Design review of a minibinder against a Heyndrickxia minor capsid protein

The target was a minor capsid protein from Heyndrickxia, or possibly one domain of it: MISVQVDIGNIPKRIDKAIAYGLYVTSEQVRKDCNYYIPKDQGTLERSSFQASDLQRGEIVWDTPYARRLYYHPEYNFSKDKNPHARGLWFEEAKATRGSQWRTVAQEGVKRGLDRE

The starting design was a 73-residue minibinder: QVRRVLSFGTKKFKKVINKIIKEAIKKVDKEPGDKEDKKKKERIIEKELEKEAEKIFLKFIKKLLFREKDREQ

Predicted starting complex, target first:
Amino acid sequence: MISVQVDIGNIPKRIDKAIAYGLYVTSEQVRKDCNYYIPKDQGTLERSSFQASDLQRGEIVWDTPYARRLYYHPEYNFSKDKNPHARGLWFEEAKATRGSQWRTVAQEGVKRGLDRE
Amino acid sequence: QVRRVLSFGTKKFKKVINKIIKEAIKKVDKEPGDKEDKKKKERIIEKELEKEAEKIFLKFIKKLLFREKDREQ
């Protein structure tokens, strides 16, 4: 409980909102960076990440019957016709390449949320 | 299904932040000063809390990027 004598009583609510915003924008960036590497033919795997994910909860999901097979078999010969960057383990590759940017996006998102009155 | 979860324990995060807020309020309330001095201290405390919240959030995000085991898919 925060004393009204020192007027910072809104800080807990502002922090909660800022964190939620930071989580949302970070999750959105992670999905985008992962999809840069996903195997692609008709785009079903990528589309499933938009249909199955819940970014407000920080959930990013690729939901096809074959998603796990492609993810865990990076040794497969993935077609490069539709995505020249196609590979398995796309989260691991995106994290290795863009992880520091994800932290920056998270930090800027929270800072932006906190700066709002 | 391949699933990555960035959500973190908001209850645990809220506990840490609320503890820091309580300690900051106690510190300001103990110090003697007039009304203007207390307002200046309030502003400093707000900035410190925002920085701590950013720091704690980033720590939790880093931890969550590796959590829920990649093998739960």
């Amino acid at each position: 409980m925060i004393s009204v004598q020192v007027d910072i009583g809104n800080i807990p609510k502002r922090i909660d909102k800022a964190i939620a915003y930071g989580l949302y924008v970070t999750s959105e960036q992670v999905r985008k960076d992962c999809n840069y590497y996903i195997p692609k033919d008709q785009g079903t795997l990528e589309r499933s990440s938009f249909q199955a994910s819940d970014l407000q909860r920080g959930e990013i999901v690729w939901d096809t019957p074959y998603a796990r097979r492609l993810y865990y078999h990076p040794e497969y010969n993935f077609s490069k016709d539709k995505n020249p960057h196609a590979r398995g383990l796309w989260f691991e590759e995106a994290k290795a390449t863009r992880g520091s940017q994800w932290r920056t996006v998270a930090q800027e998102g929270v800072k932006r949320g906190l700066d709002r009155e | 299904q391949v699933r990555r979860v960035l959500s973190f324990g908001t209850k645990k995060f809220k506990k840490v932040i609320n503890k820091i807020i309580k300690e900051a309020i106690k510190k300001v309330d103990k110090e003697p000063g007039d009304k203007e001095d207390k307002k200046k201290k309030e502003r400093i405390i707000e900035k410190e809390l925002e920085k701590e919240a950013e720091k704690i959030f980033l720590k939790f995000i880093k931890k969550l990027l590796f959590r829920e085991k990649d093998r739960e898919q």

The site on the target comprised a strand (E59 to W62) with its flanking loops, a loop from I8 to P12, and helical surfaces mixing nonpolar residues such as I15, I19 and V110 with charged ones such as R14, K95 and R103. All structures and binding outcomes described here were computed, and none was measured. Each mutant was made from the best design so far, called the template, and compared with it. Edits always name binder residues.

1. V2E/R4D was predicted to weaken binding. The edits put acids in place of a valine in the binder's opening loop and an arginine in its strand. Neither the start nor the mutant could be placed reliably on the target, so contacts could not explain the loss.

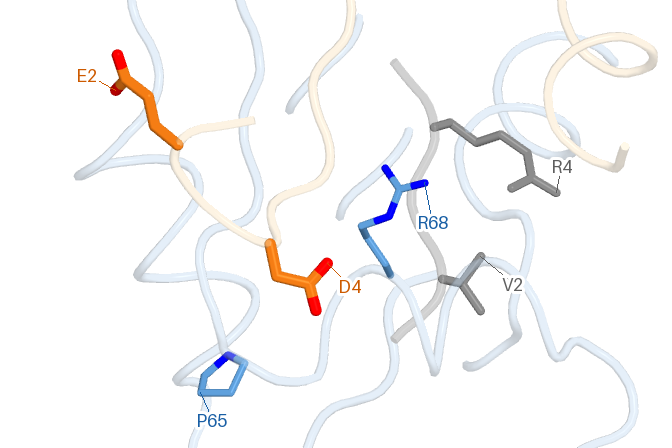
V2E/R4D near target P65 and R68, with the old binder laid onto the new pose, old side chains in gray, new ones in orange and target residues in blue. In every panel, a dashed line is a polar contact in that particular model; the discussion ignores those that don't recur across predictions.

2. N18M left predicted binding about the same and was not kept. It exchanged a polar amide in the binder's first helix for a flexible nonpolar side chain, and the binder's placement remained uncertain.

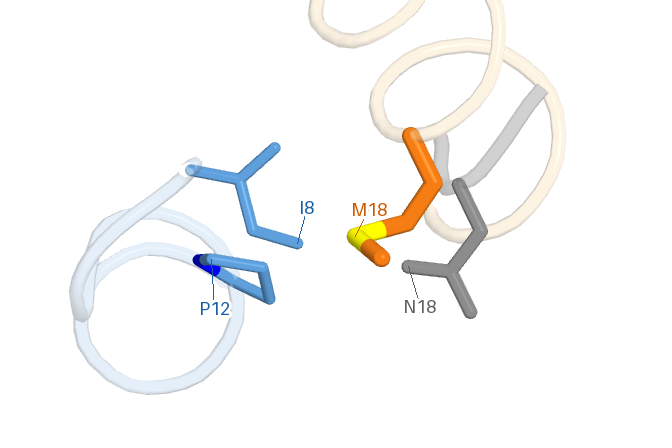
N18M with target I8 and P12.

3. S7N/K62D was predicted to strengthen binding and became the template. The binder now took a defined pose, in which D62 on its second helix formed a salt bridge with target R103, while its N7 only grazed target R57 and G58. An acid plausibly suited that arginine better than a lysine had, although neither edit was tested alone.

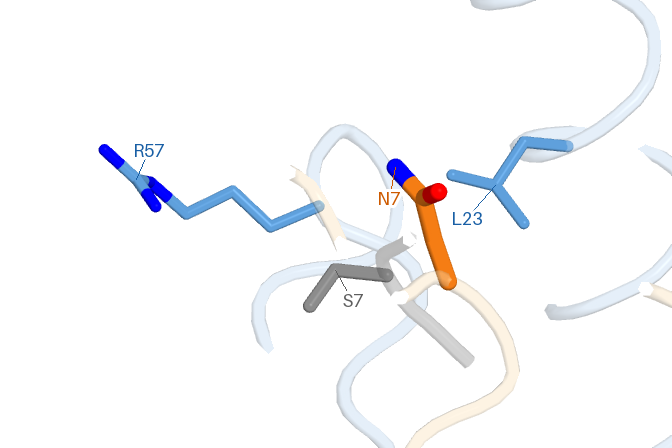
S7N with target L23 and R57.

4. R4L/K38G/E42L was about as likely to bind as the template, by the model, and was set aside. Binder L4 retained the backbone hydrogen bond to target I60 and the contact with F91, trading Y71 for packing against I60 and W62. Binder G38 lost target V4, and L42 met target I8 and I11 instead of V6 and D7. Gains and losses may have cancelled.

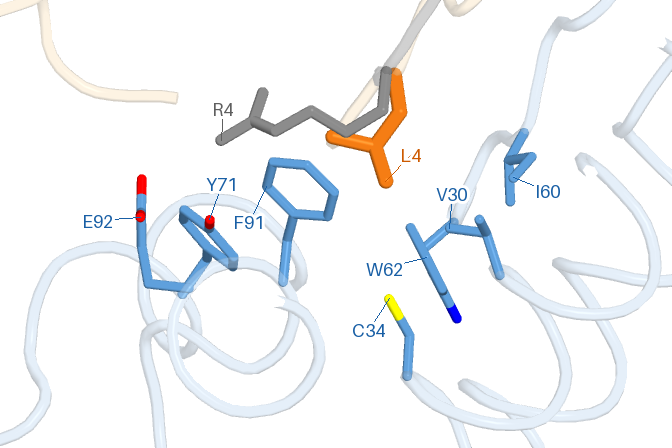
R4L among target I60, W62, Y71 and F91.

5. V2N made no clear difference to predicted binding. Binder V2 had paired its backbone with target W62 and rested against W62, A67, R68 and Y71. In the mutant the pose shifted, so that binder N2 bonded to the backbone of target R68 and binder R4 paired with target W62 instead of I60. The strand apparently had more than one workable alignment. The template stayed.

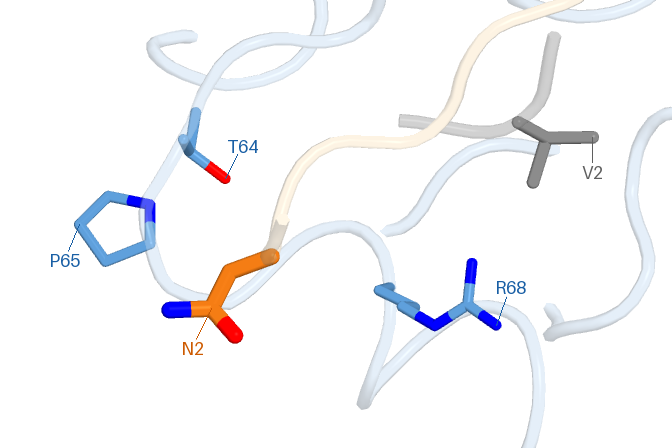
V2N near target T64, P65 and R68, with the old binder laid onto the new pose.

6. V2N/R4L/E42K was expected to bind about equally well and was not adopted. The strand slid again, pairing binder L4 with target W62 and binder L6 with target I60. The new leucine lay against target W62, R68, Y71 and W90, perhaps standing in for the valine. Binder K42 touched target I8 rather than V6 and D7.

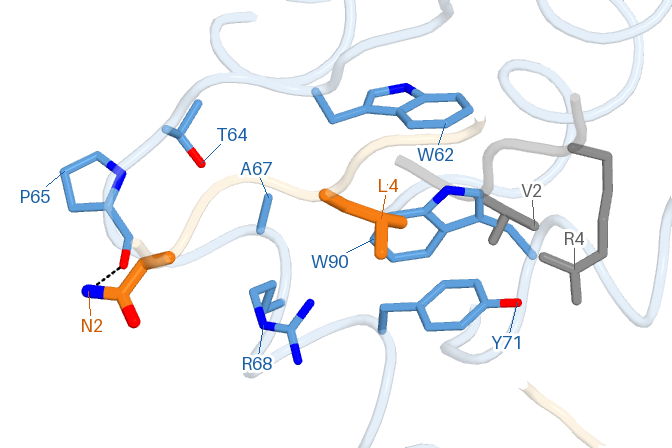
V2N/R4L near target W62, P65, R68 and Y71, with the old binder laid onto the new pose.

7. I21Y was more likely to bind, by the model, and was carried forward. Both side chains reached from the first helix to target P12, but aromatic rings often stack well on proline, which may explain the gain. Elsewhere, binder E50 and E54 picked up target I15 and V110 respectively, while binder L49 lost target I11.

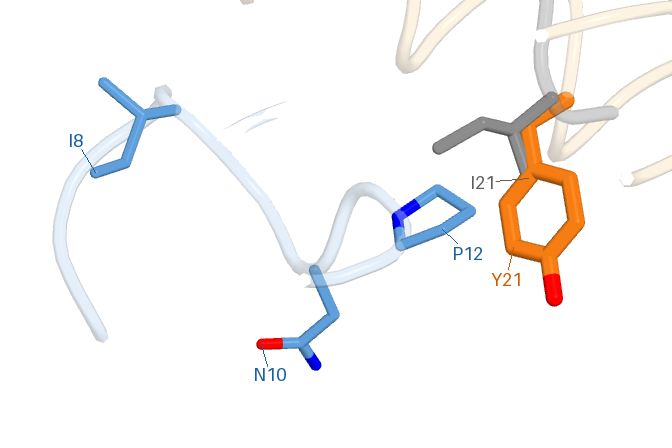
I21Y with target I8, N10 and P12.

8. R3D/K15Y/A53K was predicted to weaken binding greatly, and no reliable pose remained. Binder R3 had formed a salt bridge with target E59, which an aspartate could repel. Binder A53 had sat against target I15, probably a poor place for a long, charged lysine, whereas binder K15 had no lasting contact. The damage could not be assigned to any one edit.

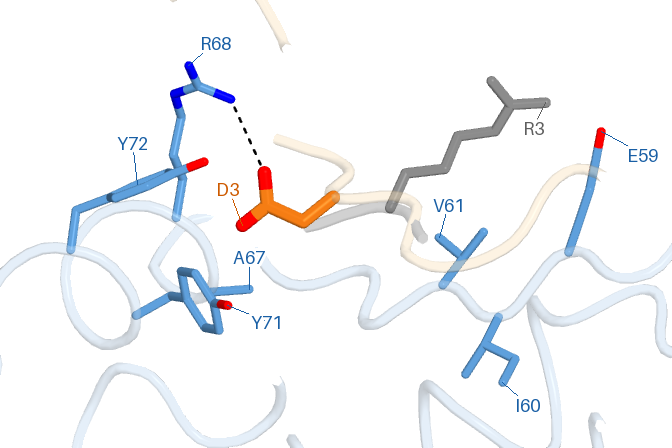
R3D with target E59, V61, R68 and Y71.

9. L65I had little effect on predicted binding, so leucine stayed. The isoleucine, late in the second helix, kept the contact with target W102 and added K95 and G99. Touching more residues brought no evident benefit.

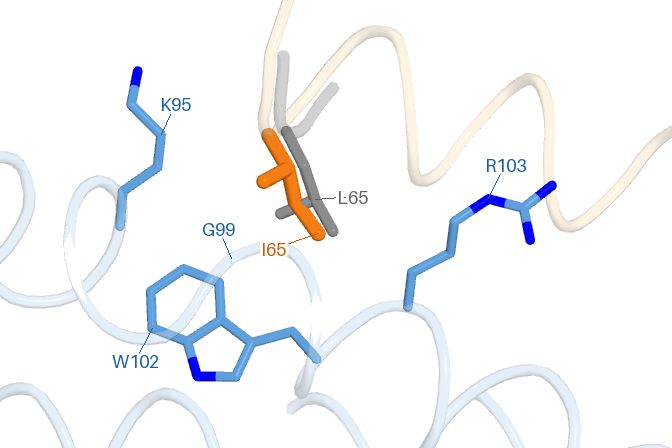
L65I beside target K95, G99, W102 and R103.

10. V2P was expected to be a stronger binder and became the template. The pose shifted, leaving binder P2 against target D63, while binder R3 gave up its salt bridge with target E59 and took over the pairing with W62. Proline lacks a backbone amide hydrogen and stiffens the chain, so it may have favored this new alignment.

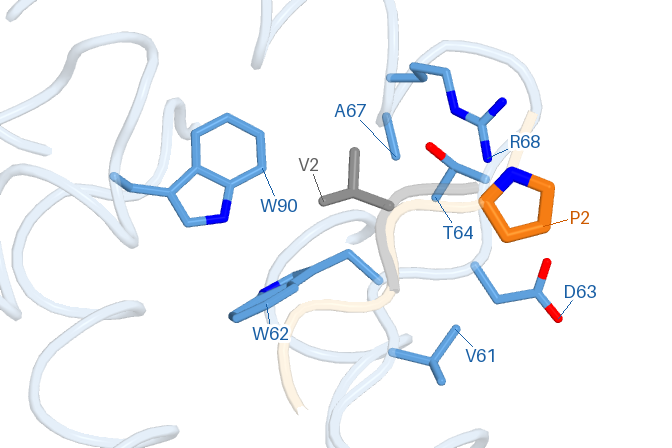
V2P with target V61, W62, D63 and R68.

11. R3V/E42K/E54M was predicted to strengthen binding, and all three edits were kept. Binder V3 preserved the backbone pairing with target W62 and nestled against W62, A67, R68 and Y71, as binder V2 once had. Binder M54 added target Q107 to the glutamate's contacts with V110 and K111, while position 42 made no stable contact before or after. Better nonpolar packing was a plausible cause, but the contributions were not separated.

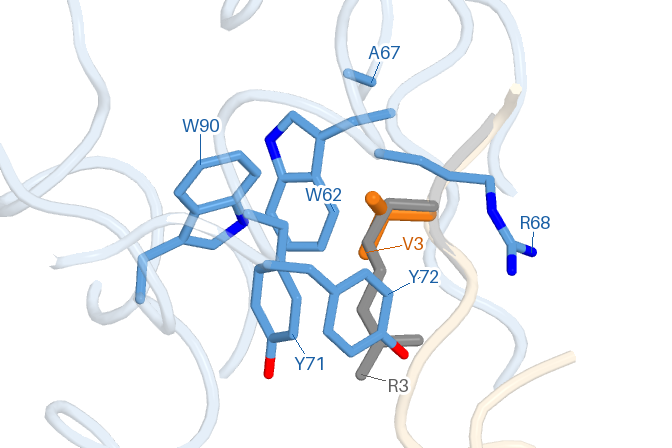
R3V among target W62, A67, R68 and Y71.

12. P2Y/T10Y/E50Y was less likely to bind, by the model. Binder Y2 added a contact with target V61, and Y10 exchanged a hydrogen bond to the backbone of target R57 for bonds to D16 and packing against A20 and L23. Binder Y50 lost the glutamate's salt bridge with target R14, a cost the new contacts may have failed to repay.

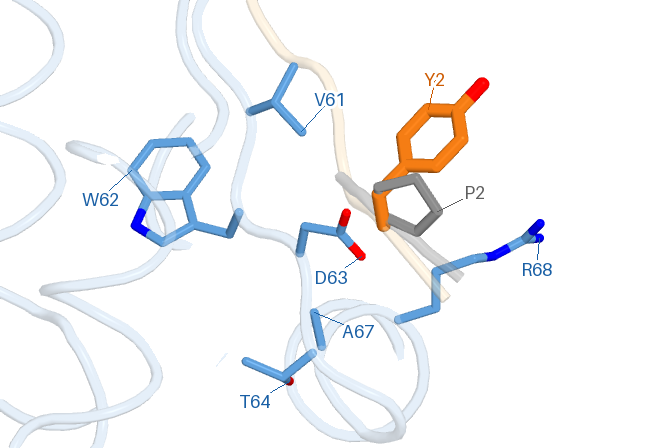
P2Y with target V61, W62 and D63.

13. Q1S neither strengthened nor weakened predicted binding appreciably and was dropped. The serine kept the backbone hydrogen bond with target R68 and added backbone bonding to T64. Because these bonds used the main chain, the side chain probably mattered little.

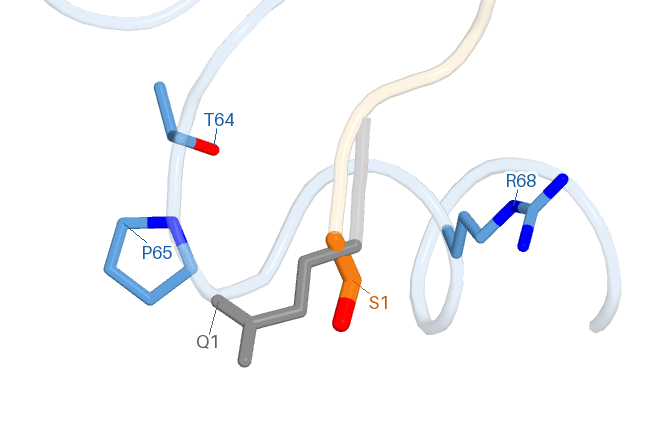
Q1S beside target T64, P65 and R68.

14. P2N was expected to bind much like the template, which was retained. The asparagine stayed against target D63 and also touched V61. Proline therefore seemed dispensable by this stage, perhaps because binder V3 now held the strand in place.

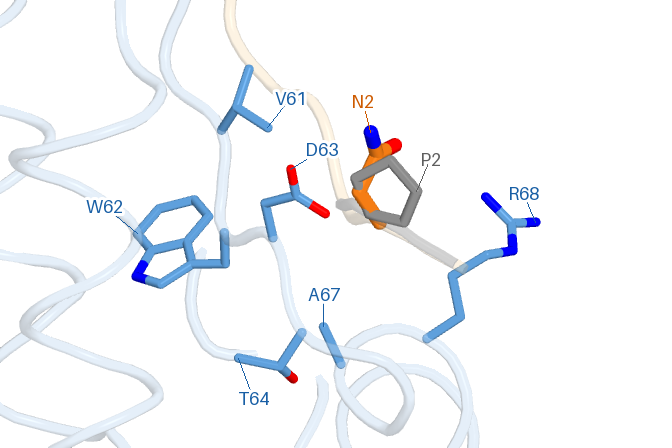
P2N with target V61, W62 and D63.

15. E50Y alone was predicted to weaken binding. The tyrosine kept target I15 and L114 and reached V110, but the salt bridge with R14 disappeared, as did the contact between binder A53 and target I15. Lost charge pairing and added bulk were both plausible causes, and this edit may also have accounted for the result of mutant 12.

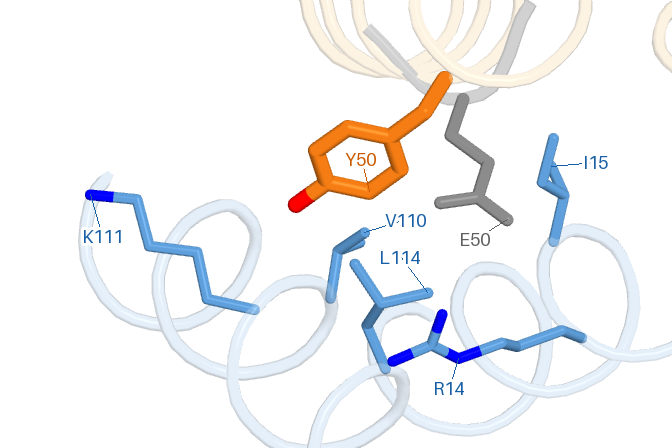
E50Y among target R14, I15, V110 and L114.

16. L6Q/E46L/F57Y was expected to be a far weaker binder. In a shifted pose, binder Q6 touched target E59 instead of S27, G58 and I60. Binder Y57 lost target L23 while keeping I19, A106 and V110, and binder L46 sat more firmly on target P12. Adding polar groups at the nonpolar positions 6 and 57 probably hurt, though neither edit was isolated.

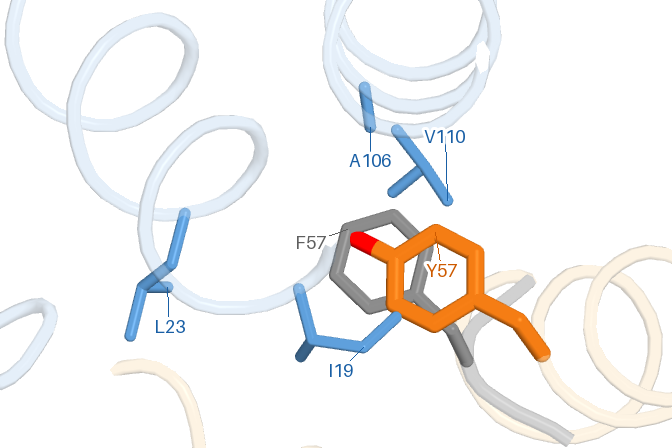
F57Y among target I19, L23, A106 and V110.

17. P2N/V28L left the modelled likelihood of binding essentially unchanged and was not kept. Binder N2 again lay against target V61 and D63. Position 28, in the first helix, made no persistent target contact with either side chain.

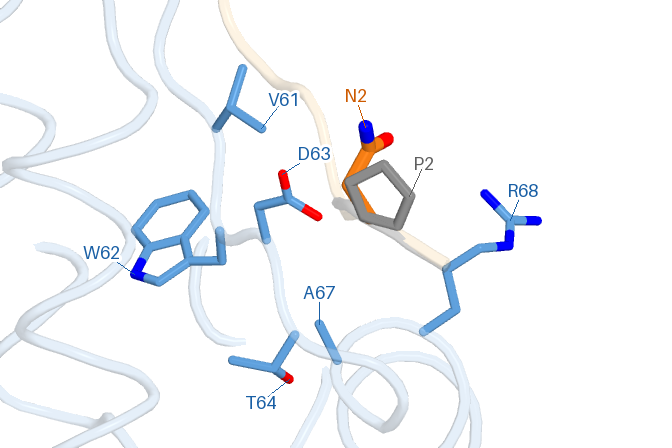
P2N beside target V61, D63 and T64.

18. F8Y/L58V/I61H was much less likely to bind, by the model. Binder F8 had rested on target L23 and bonded to the backbone of G58, and the tyrosine did neither. Binder V58 kept target Q107 but lost R103, while binder H61 lost target A106 and only brushed R103. Shorter or more polar side chains seemed to undo the packing, with each edit's share unknown.

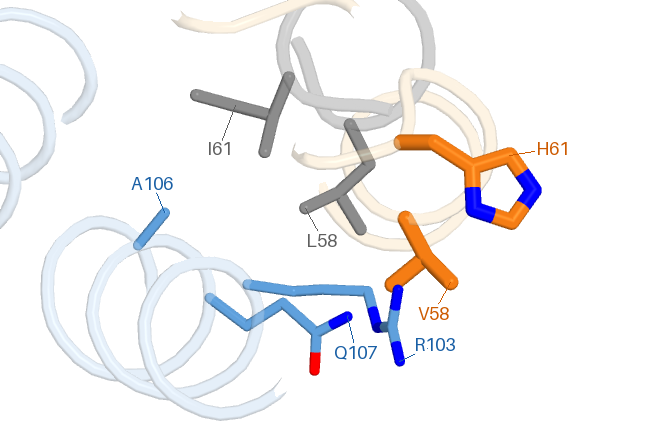
L58V/I61H with target R103, A106 and Q107.

19. D70V produced no real change in predicted binding, and the template stood. The aspartate, in the binder's closing loop, had formed a salt bridge with target K95 while lying near the like charge of E92. Valine removed both attraction and repulsion, which may have balanced out.

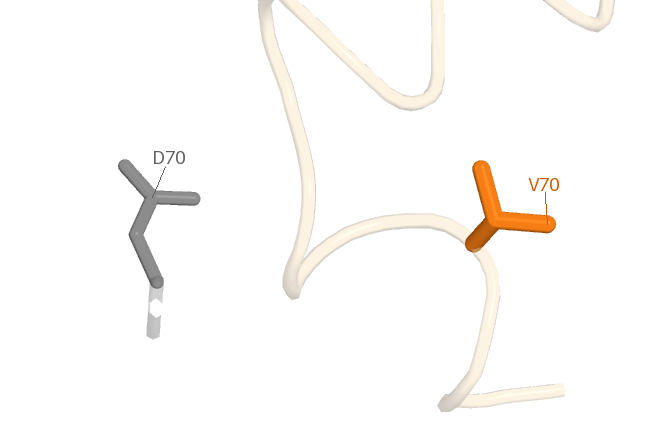
D70V with the old binder laid onto the new pose and no target residue near enough to draw.

The best design was mutant 11, which carried V2P/R3V/S7N/I21Y/E42K/E54M/K62D, had a confidently modelled interface and was predicted to bind far better than the start: QPVRVLNFGTKKFKKVINKIYKEAIKKVDKEPGDKEDKKKKKRIIEKELEKEAMKIFLKFIDKLLFREKDREQ

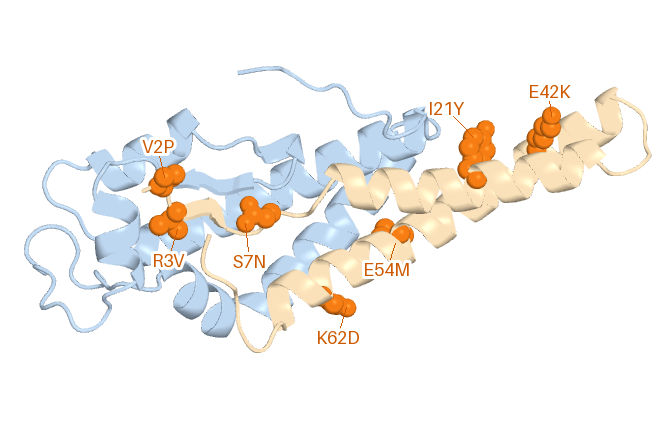
The final complex, with the target in pale blue, the binder in pale orange and side chains that differ from the start as orange spheres.

The predictions favored a binder that paired its backbone with target G58, I60 and W62, here through binder residues 3, 5, 7 and 8. Nonpolar side chains accompanied that pairing: binder V3 against target W62 and Y71, V5 against target I60 and F91, L6 against target S27 and I60, and F8 against target L23. Binder positions 1, 2, 28, 65 and 70 tolerated at least some substitution.

Along the helices, the predictions favored an aromatic ring at binder position 21, against target P12, and a nonpolar face of binder A53, M54, F57, L58 and I61 covering target I15, I19, L23, R103, A106 and V110. Acids flanked that face, with binder E50 paired to target R14 and binder D62 to target R103. The clearest single edit to avoid was replacing the acid at position 50 with tyrosine. Combined edits also argued, less specifically, against acids at binder positions 2 to 4, a long charged residue at 53, a shorter one at 58, and added polarity at 6, 8, 57 and 61.